The target is the glycerol uptake operon antiterminator regulatory protein of Alicyclobacillus, or possibly one domain of it. Its site consists of an exposed strand and the neighboring loops and helices.

Target sequence: MSGQGHGAARPFEGRRVLPAVRSLKDYEELMQSDEPVVVLLETHLTALPSLVRMANRAGKHLILHADLIQGLKHDEAGTQFLCQMIRPFGIISTHASVIATAKKQGVVAIQRVFLIDSHSLRTSYRVLQQAKPDYLEVLPGVLPQLIAEIREETGLPVLAGGFVRTKEDVDRAVAAGATAVTTSVRGLWGL

Starting sequence of the 87-residue minibinder: SEEEAKEKAKEKYYKDIVKAANKTGSPEAIAKAYIENMKKNYESGISDIQIVSDEDMDEESMVKRIKKLLPGLTDEQIKKILKALMF

Backbone model:
Amino acid sequence: MSGQGHGAARPFEGRRVLPAVRSLKDYEELMQSDEPVVVLLETHLTALPSLVRMANRAGKHLILHADLIQGLKHDEAGTQFLCQMIRPFGIISTHASVIATAKKQGVVAIQRVFLIDSHSLRTSYRVLQQAKPDYLEVLPGVLPQLIAEIREETGLPVLAGGFVRTKEDVDRAVAAGATAVTTSVRGLWGL
Amino acid sequence: SEEEAKEKAKEKYYKDIVKAANKTGSPEAIAKAYIENMKKNYESGISDIQIVSDEDMDEESMVKRIKKLLPGLTDEQIKKILKALMF
């Protein structure tokens, strides 16, 4: 049971919290930990081969924020490079074209969406149906009623991310139906 | 009217956020106040939530959207708030 590209039972090795890091120091610390999944938030194109080699040696599933890789265009060709040469476990992006390309390449595709208070706009789910991601990552991750509503309306599994600061934040997101929570708060890793 | 009262409540909530921001200046504290107010507005039926992705997620587009809600803040303050909301 290899478990690649599934989306069903026991995603992310059963972890409720996915550590998200921006610094090499924190990344190296996670490589030495028992965490099976690591989200890399920011990096530079030239660092990717060595960072992916570290993850592979440590047996980690690496998820990359494609939009935050300096030097890489956020288009089909840039995504093909990630999928074919870097070969992460998953890719996070706001761009429908990146998500669609990751899906075609068999890489876990996570579409990042942001929730903004609106004075006069009705909730619209149209933007979420174009790319057909494996997961939606909803930001900020501390609006459990909206997490539950988005899951219900789209039928897509949801990751909660952004502004997750406490164990209570994690618990509420998971109780609302989030498959996992992404956070850079080190005290929440391992929950 | 009930509709008029909802509009006044929205205006007051956003004014309070701007006022707090001008006193503290902490992006974390302002982001927290924004989220709490957004939650209250949604739960009360005062406002709806916009879902943003794709090309509308670039920094300049996001700053414009938040500035409509919080017009008393500078672009630099809004950028710091957005960073806090996203990480």

The binder pairs its own strand with target Phe114 through Ser118 and lays helices alongside. All structures and outcomes here are model predictions, untested by experiment. Every substitution is in the binder, and each design is made from and compared with the best so far, called the reference.

The first design, M62L, changes a methionine in the third helix that rests against target Phe114. Computed for M62L: tighter binding to the target. Leucine keeps the contact, and its less flexible side chain may fit the ring at a lower entropic cost. This design becomes the reference.

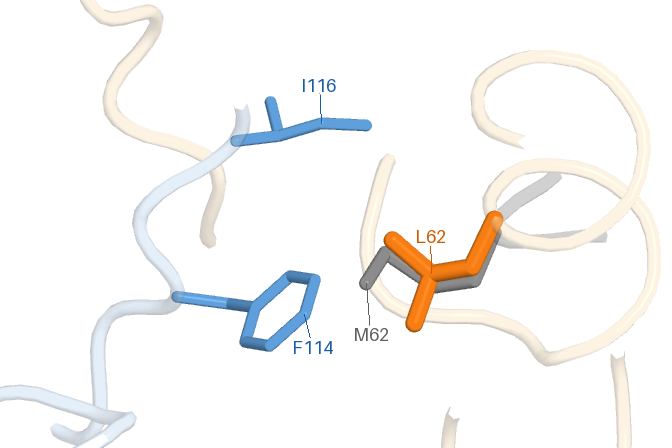
M62L beside target Phe114 and Ile116, with the old side chain gray, the new one orange and target residues blue. Only one of the repeated predictions is pictured each time, with dashes for its possible hydrogen bonds; the description keeps to bonds found in a majority of the models.

F87Y alters the terminal phenylalanine, which touches target Arg22, Leu41 and Leu68. In this model, F87Y appears to leave the binder about as good at binding as before. Tyrosine keeps both leucine contacts and gives up Arg22 for a hydrogen bond to target Arg112, apparently an even trade. The reference stands.

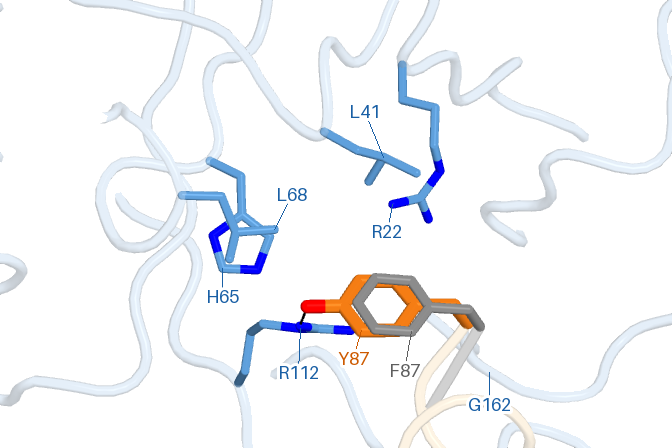
F87Y with target Arg22, Leu41, Leu68 and Arg112.

Y42H replaces a second-helix tyrosine that lies against target Gln145 and Leu146 and hydrogen-bonds to Glu149. The variant's predicted affinity is about the same as the reference's, and it is not adopted. Histidine retains the Leu146 contact and the hydrogen bond, which may be all this position needs.

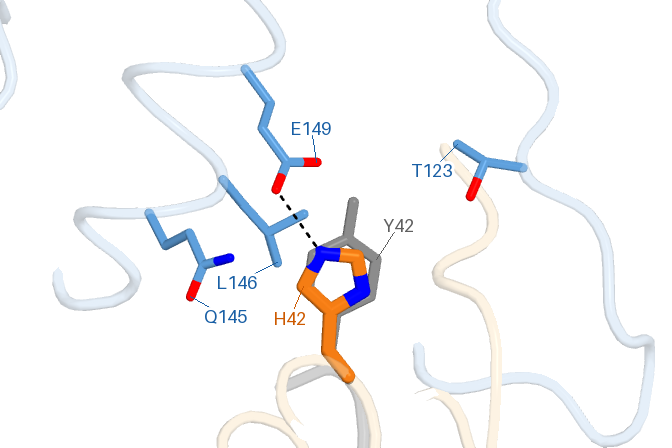
Y42H with target Gln145, Leu146 and Glu149.

Y34N removes another tyrosine of that helix, one that covers target Asp117 and hydrogen-bonds to its backbone. The substitution is predicted to weaken the interaction greatly, and the model cannot place the binder reliably. Asparagine is probably too short to supply either the hydrogen bond or the ring's packing.

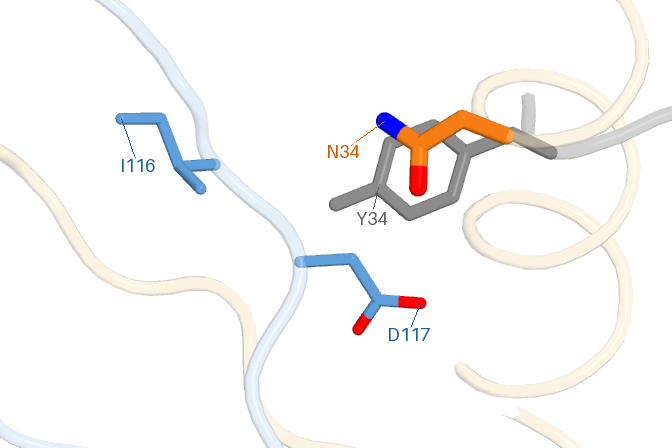
Y34N with target Ile116 and Asp117.

A84D changes a fourth-helix alanine that touches target Phe163 and bonds through its backbone to Arg165. Computed for A84D: much weaker binding. Aspartate still meets Phe163, but the backbone bond disappears and binder Glu28 loses contact with the ring. A carboxylate, costly to strip of water, likely suits this nonpolar spot poorly.

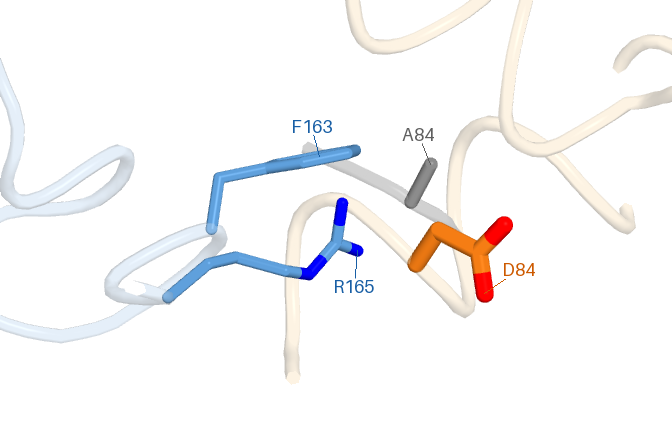
A84D with target Phe163 and Arg165.

The next design combines I49M and V52Q in the binder's strand. Ile49 contacts target Leu115, Leu146 and Thr123, while Val52 pairs with the backbone of Phe114 and touches Ile116. In this model, the pair leaves the binder far worse at binding. Met49 loses Leu115 and Thr123, and Gln52 loses the backbone pairing. Both original residues are beta-branched and favor strands, so either replacement could be responsible.

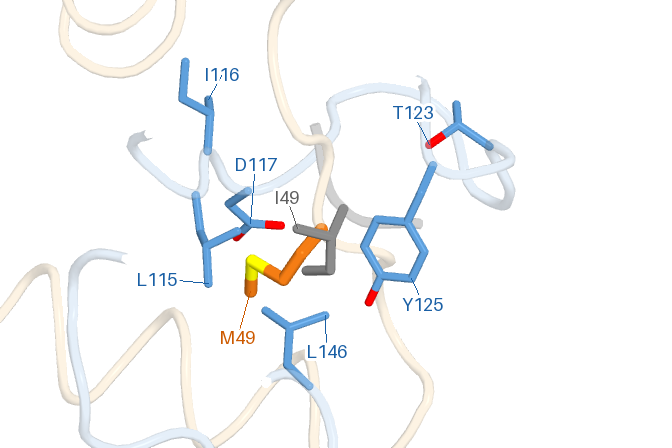
I49M with target Leu115, Thr123 and Leu146.

M57F replaces a loop methionine lying against target Thr94 and Phe114. Predicted affinity falls far below that of the reference. Phenylalanine keeps both partners, but binder Leu82 loses Phe114 and binder Met38 loses target Leu143. The rigid ring may displace its neighbors where a flexible chain could adapt.

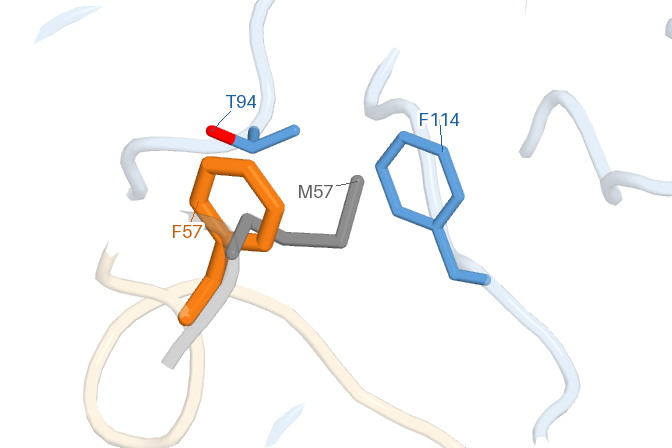
M57F with target Thr94 and Phe114.

L69M and F87W come together. Leu69, in the third helix, touches target Asp117 and His119, and Phe87 sits by Arg22, Leu41 and Leu68. The pair is expected to weaken the interaction. Met69 adds a contact with target Ser118, whereas Trp87 loses Leu41 and the backbone bond that Phe87 made to Arg165. Tryptophan may be too bulky, although its effect cannot be separated from the methionine's.

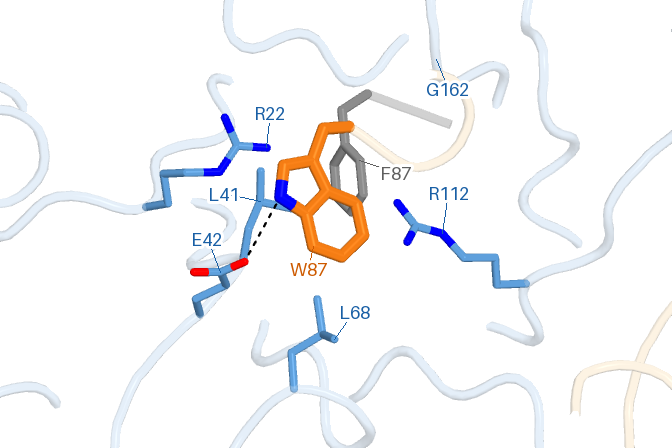
F87W with target Arg22, Leu41 and Leu68.

Another design pairs M38R with F87L. Met38 reaches from the second helix to target Ile116, Asp117 and Leu143, and Phe87 again starts beside Arg22 and the two leucines. Computed for this pair: much weaker binding, with no dependable bound structure. A charge among nonpolar side chains is a plausible cause, but losing the terminal ring could also contribute.

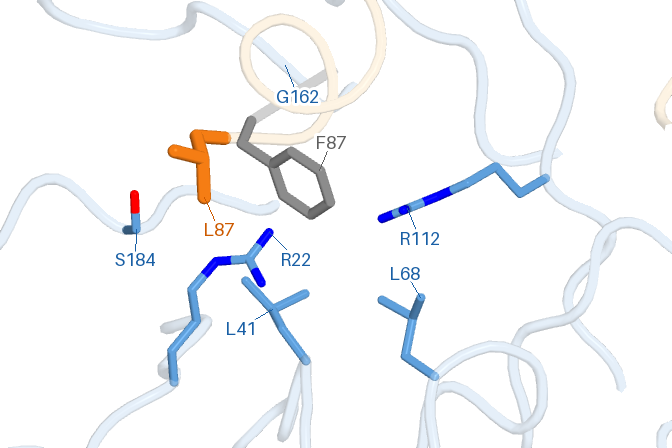
F87L with target Arg22, Leu41 and Leu68.

I35F changes a second-helix isoleucine nestled among target Pro140, Val142 and Phe163. In this model, I35F makes the binder far worse at binding. Of those partners, phenylalanine keeps only Pro140. It seems too large for the recess, so added nonpolar bulk brings less contact.

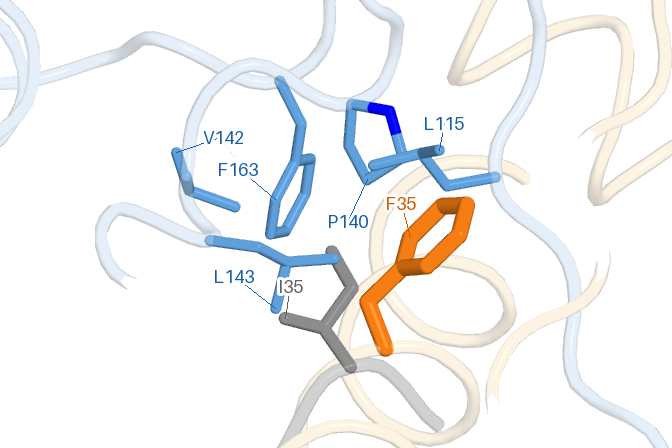
I35F with target Pro140, Val142 and Phe163.

D48P alters the start of the binder's strand, where aspartate pairs with the backbone of target Ser118 and touches Leu121 and Arg122. The variant's predicted affinity is much lower than the reference's. Proline keeps a backbone bond to Ser118 but loses the other two partners, and binder Tyr34 no longer bonds to the Asp117 backbone. Proline's constrained backbone and missing amide hydrogen probably disturb the strand's fit.

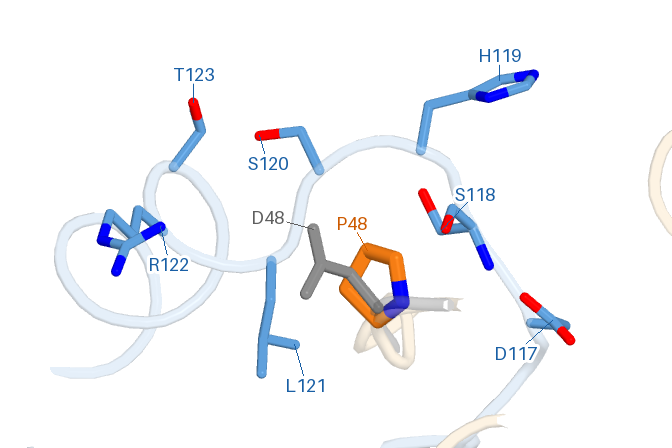
D48P with target Ser118, Leu121 and Arg122.

E28W and F87N are introduced together. Glu28, in the second helix, touches target Phe163 and forms a salt bridge with Arg165, while Phe87 contacts Arg22, Leu41 and Leu68. The pair is predicted to weaken the interaction severely. Trp28 touches both partners but cannot form the salt bridge, and Asn87 makes only a hydrogen bond to Arg22. Either the lost charge pairing or the lost nonpolar packing could explain this.

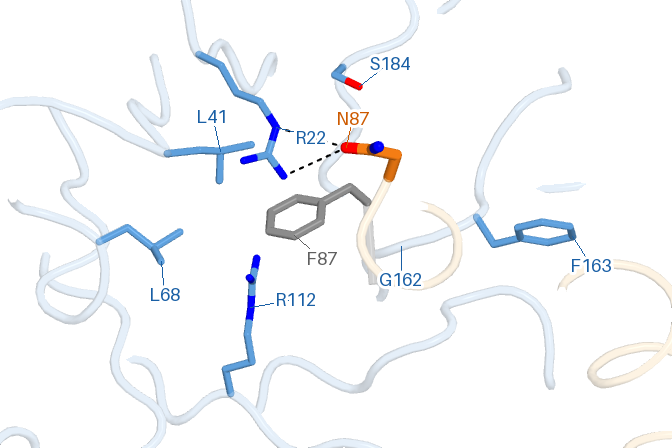
F87N with target Arg22, Leu41 and Leu68.

The next design carries D54G and A84V. Asp54, in the loop after the strand, bonds to the backbones of target Thr94 and Ala96, and Ala84 contacts Phe163 and Arg165. Computed for this pair: tighter binding. Gly54 keeps only the Thr94 bond and Val84 only the Phe163 contact, while binder Ile35 gains target Leu143 and binder Met38 gains Leu115. Glycine may relax the loop, or valine may cover the ring better; neither is tested alone. Since this design also lacks the bond from position 84 to Arg165, that loss alone is unlikely to explain A84D. Both substitutions join M62L in the new reference.

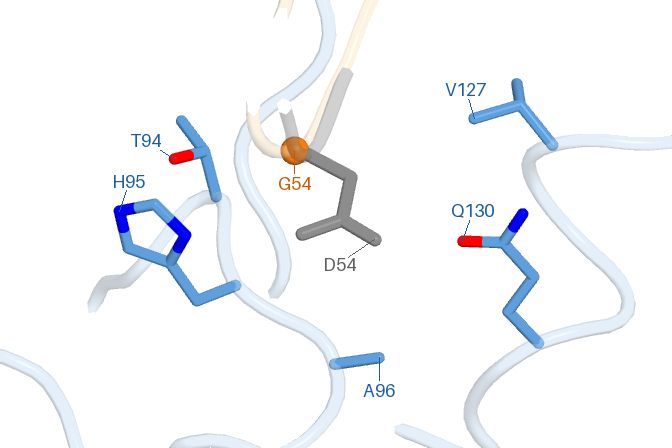
D54G with target Thr94, His95 and Ala96.

K39E and Y42R both alter the second helix. Lys39 touches target Leu143 and bonds to the Val142 backbone, and Tyr42 meets Gln145, Leu146 and Glu149. In this model, the pair leaves binding about as it was, and the reference stays. Glu39 loses the hydrogen bond, while Arg42 keeps Leu146 and forms a salt bridge with Glu149. The changes may offset each other, or both may matter little.

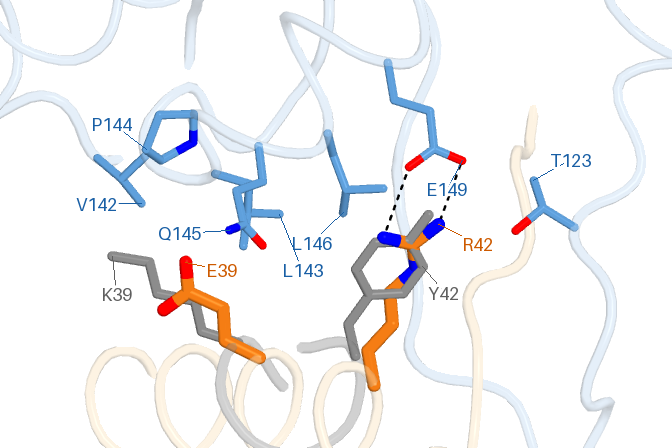
Y42R and K39E with target Val142, Leu143, Leu146 and Glu149.

I35V is then combined with D48A. In the current reference, Ile35 touches target Pro140, Val142, Leu143 and Phe163, and Asp48 pairs with Ser118 and touches Arg122 and Thr123. Predicted affinity is about the same, so neither substitution is kept. Val35 retains only Val142 and Phe163, while Ala48 adds backbone pairing with target Ser120 and contact with Leu121. Gains at one position might mask losses at the other.

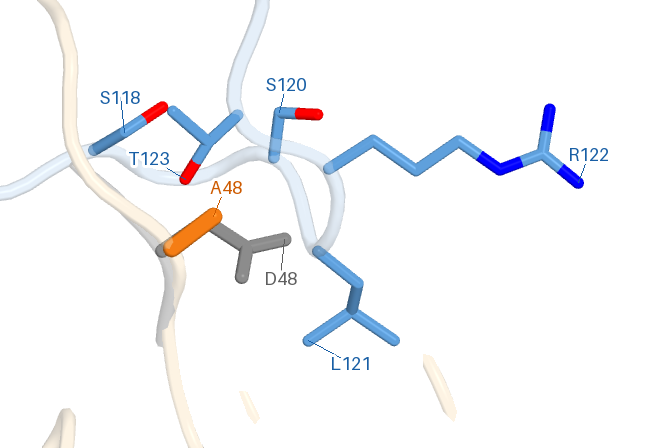
D48A with target Ser118, Ser120, Leu121, Arg122 and Thr123.

D48A alone removes the same aspartate from beside target Ser118, Arg122 and Thr123. It is predicted to leave the interaction essentially unchanged, and the reference stands. Alanine makes the same contacts as in the double variant, which suggests that I35V costs little. The carboxylate seems dispensable, supporting a backbone explanation for the effect of proline.

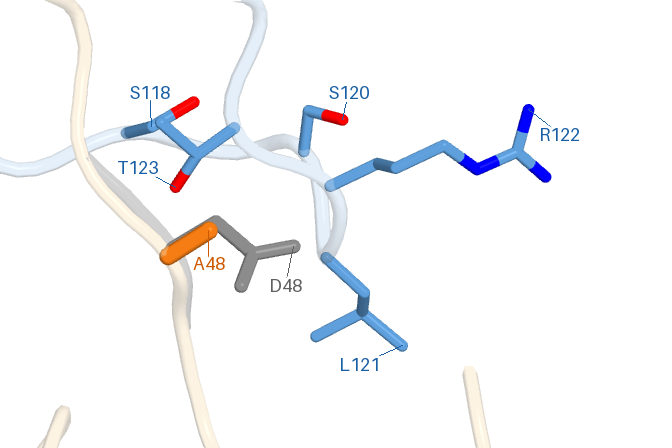
D48A alone, with target Ser118, Ser120, Leu121, Arg122 and Thr123.

The best design overall carries D54G, M62L and A84V. It is predicted to bind far better than the starting design, with a confidently modelled interface.

Final sequence: SEEEAKEKAKEKYYKDIVKAANKTGSPEAIAKAYIENMKKNYESGISDIQIVSGEDMDEESLVKRIKKLLPGLTDEQIKKILKVLMF

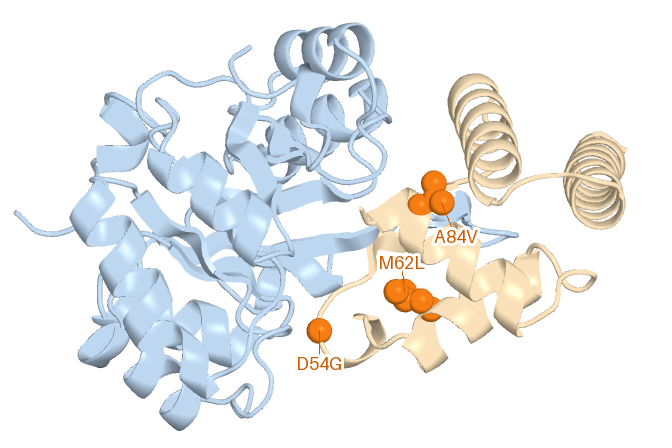
The final complex, with the target pale blue, the binder pale orange and side chains that differ from the start as orange spheres.

For this target, the predictions favor a binder strand paired along target Phe114 to Ser118, with beta-branched residues retained at binder positions 49 and 52 and no proline at 48. Nonpolar side chains of moderate size suit the surrounding surface: binder Met57 and Leu62 at target Phe114, binder Met38 at Ile116 and Leu143, and isoleucine or valine at binder position 35 near Phe163. Val84, carried with Gly54, also suits Phe163. Phenylalanine at 35 or 57 and aspartate at 84 are best avoided.

Among polar contacts, the predictions favor keeping binder Tyr34 against target Asp117. Binder position 42 is more tolerant, with tyrosine, histidine or arginine (tested alongside K39E) able to bond to target Glu149. Phenylalanine or tyrosine serves at binder position 87, and binder Glu28 is worth retaining opposite target Arg165, although the evidence against other choices at these positions, as at 38, 49 and 52, comes only from paired substitutions.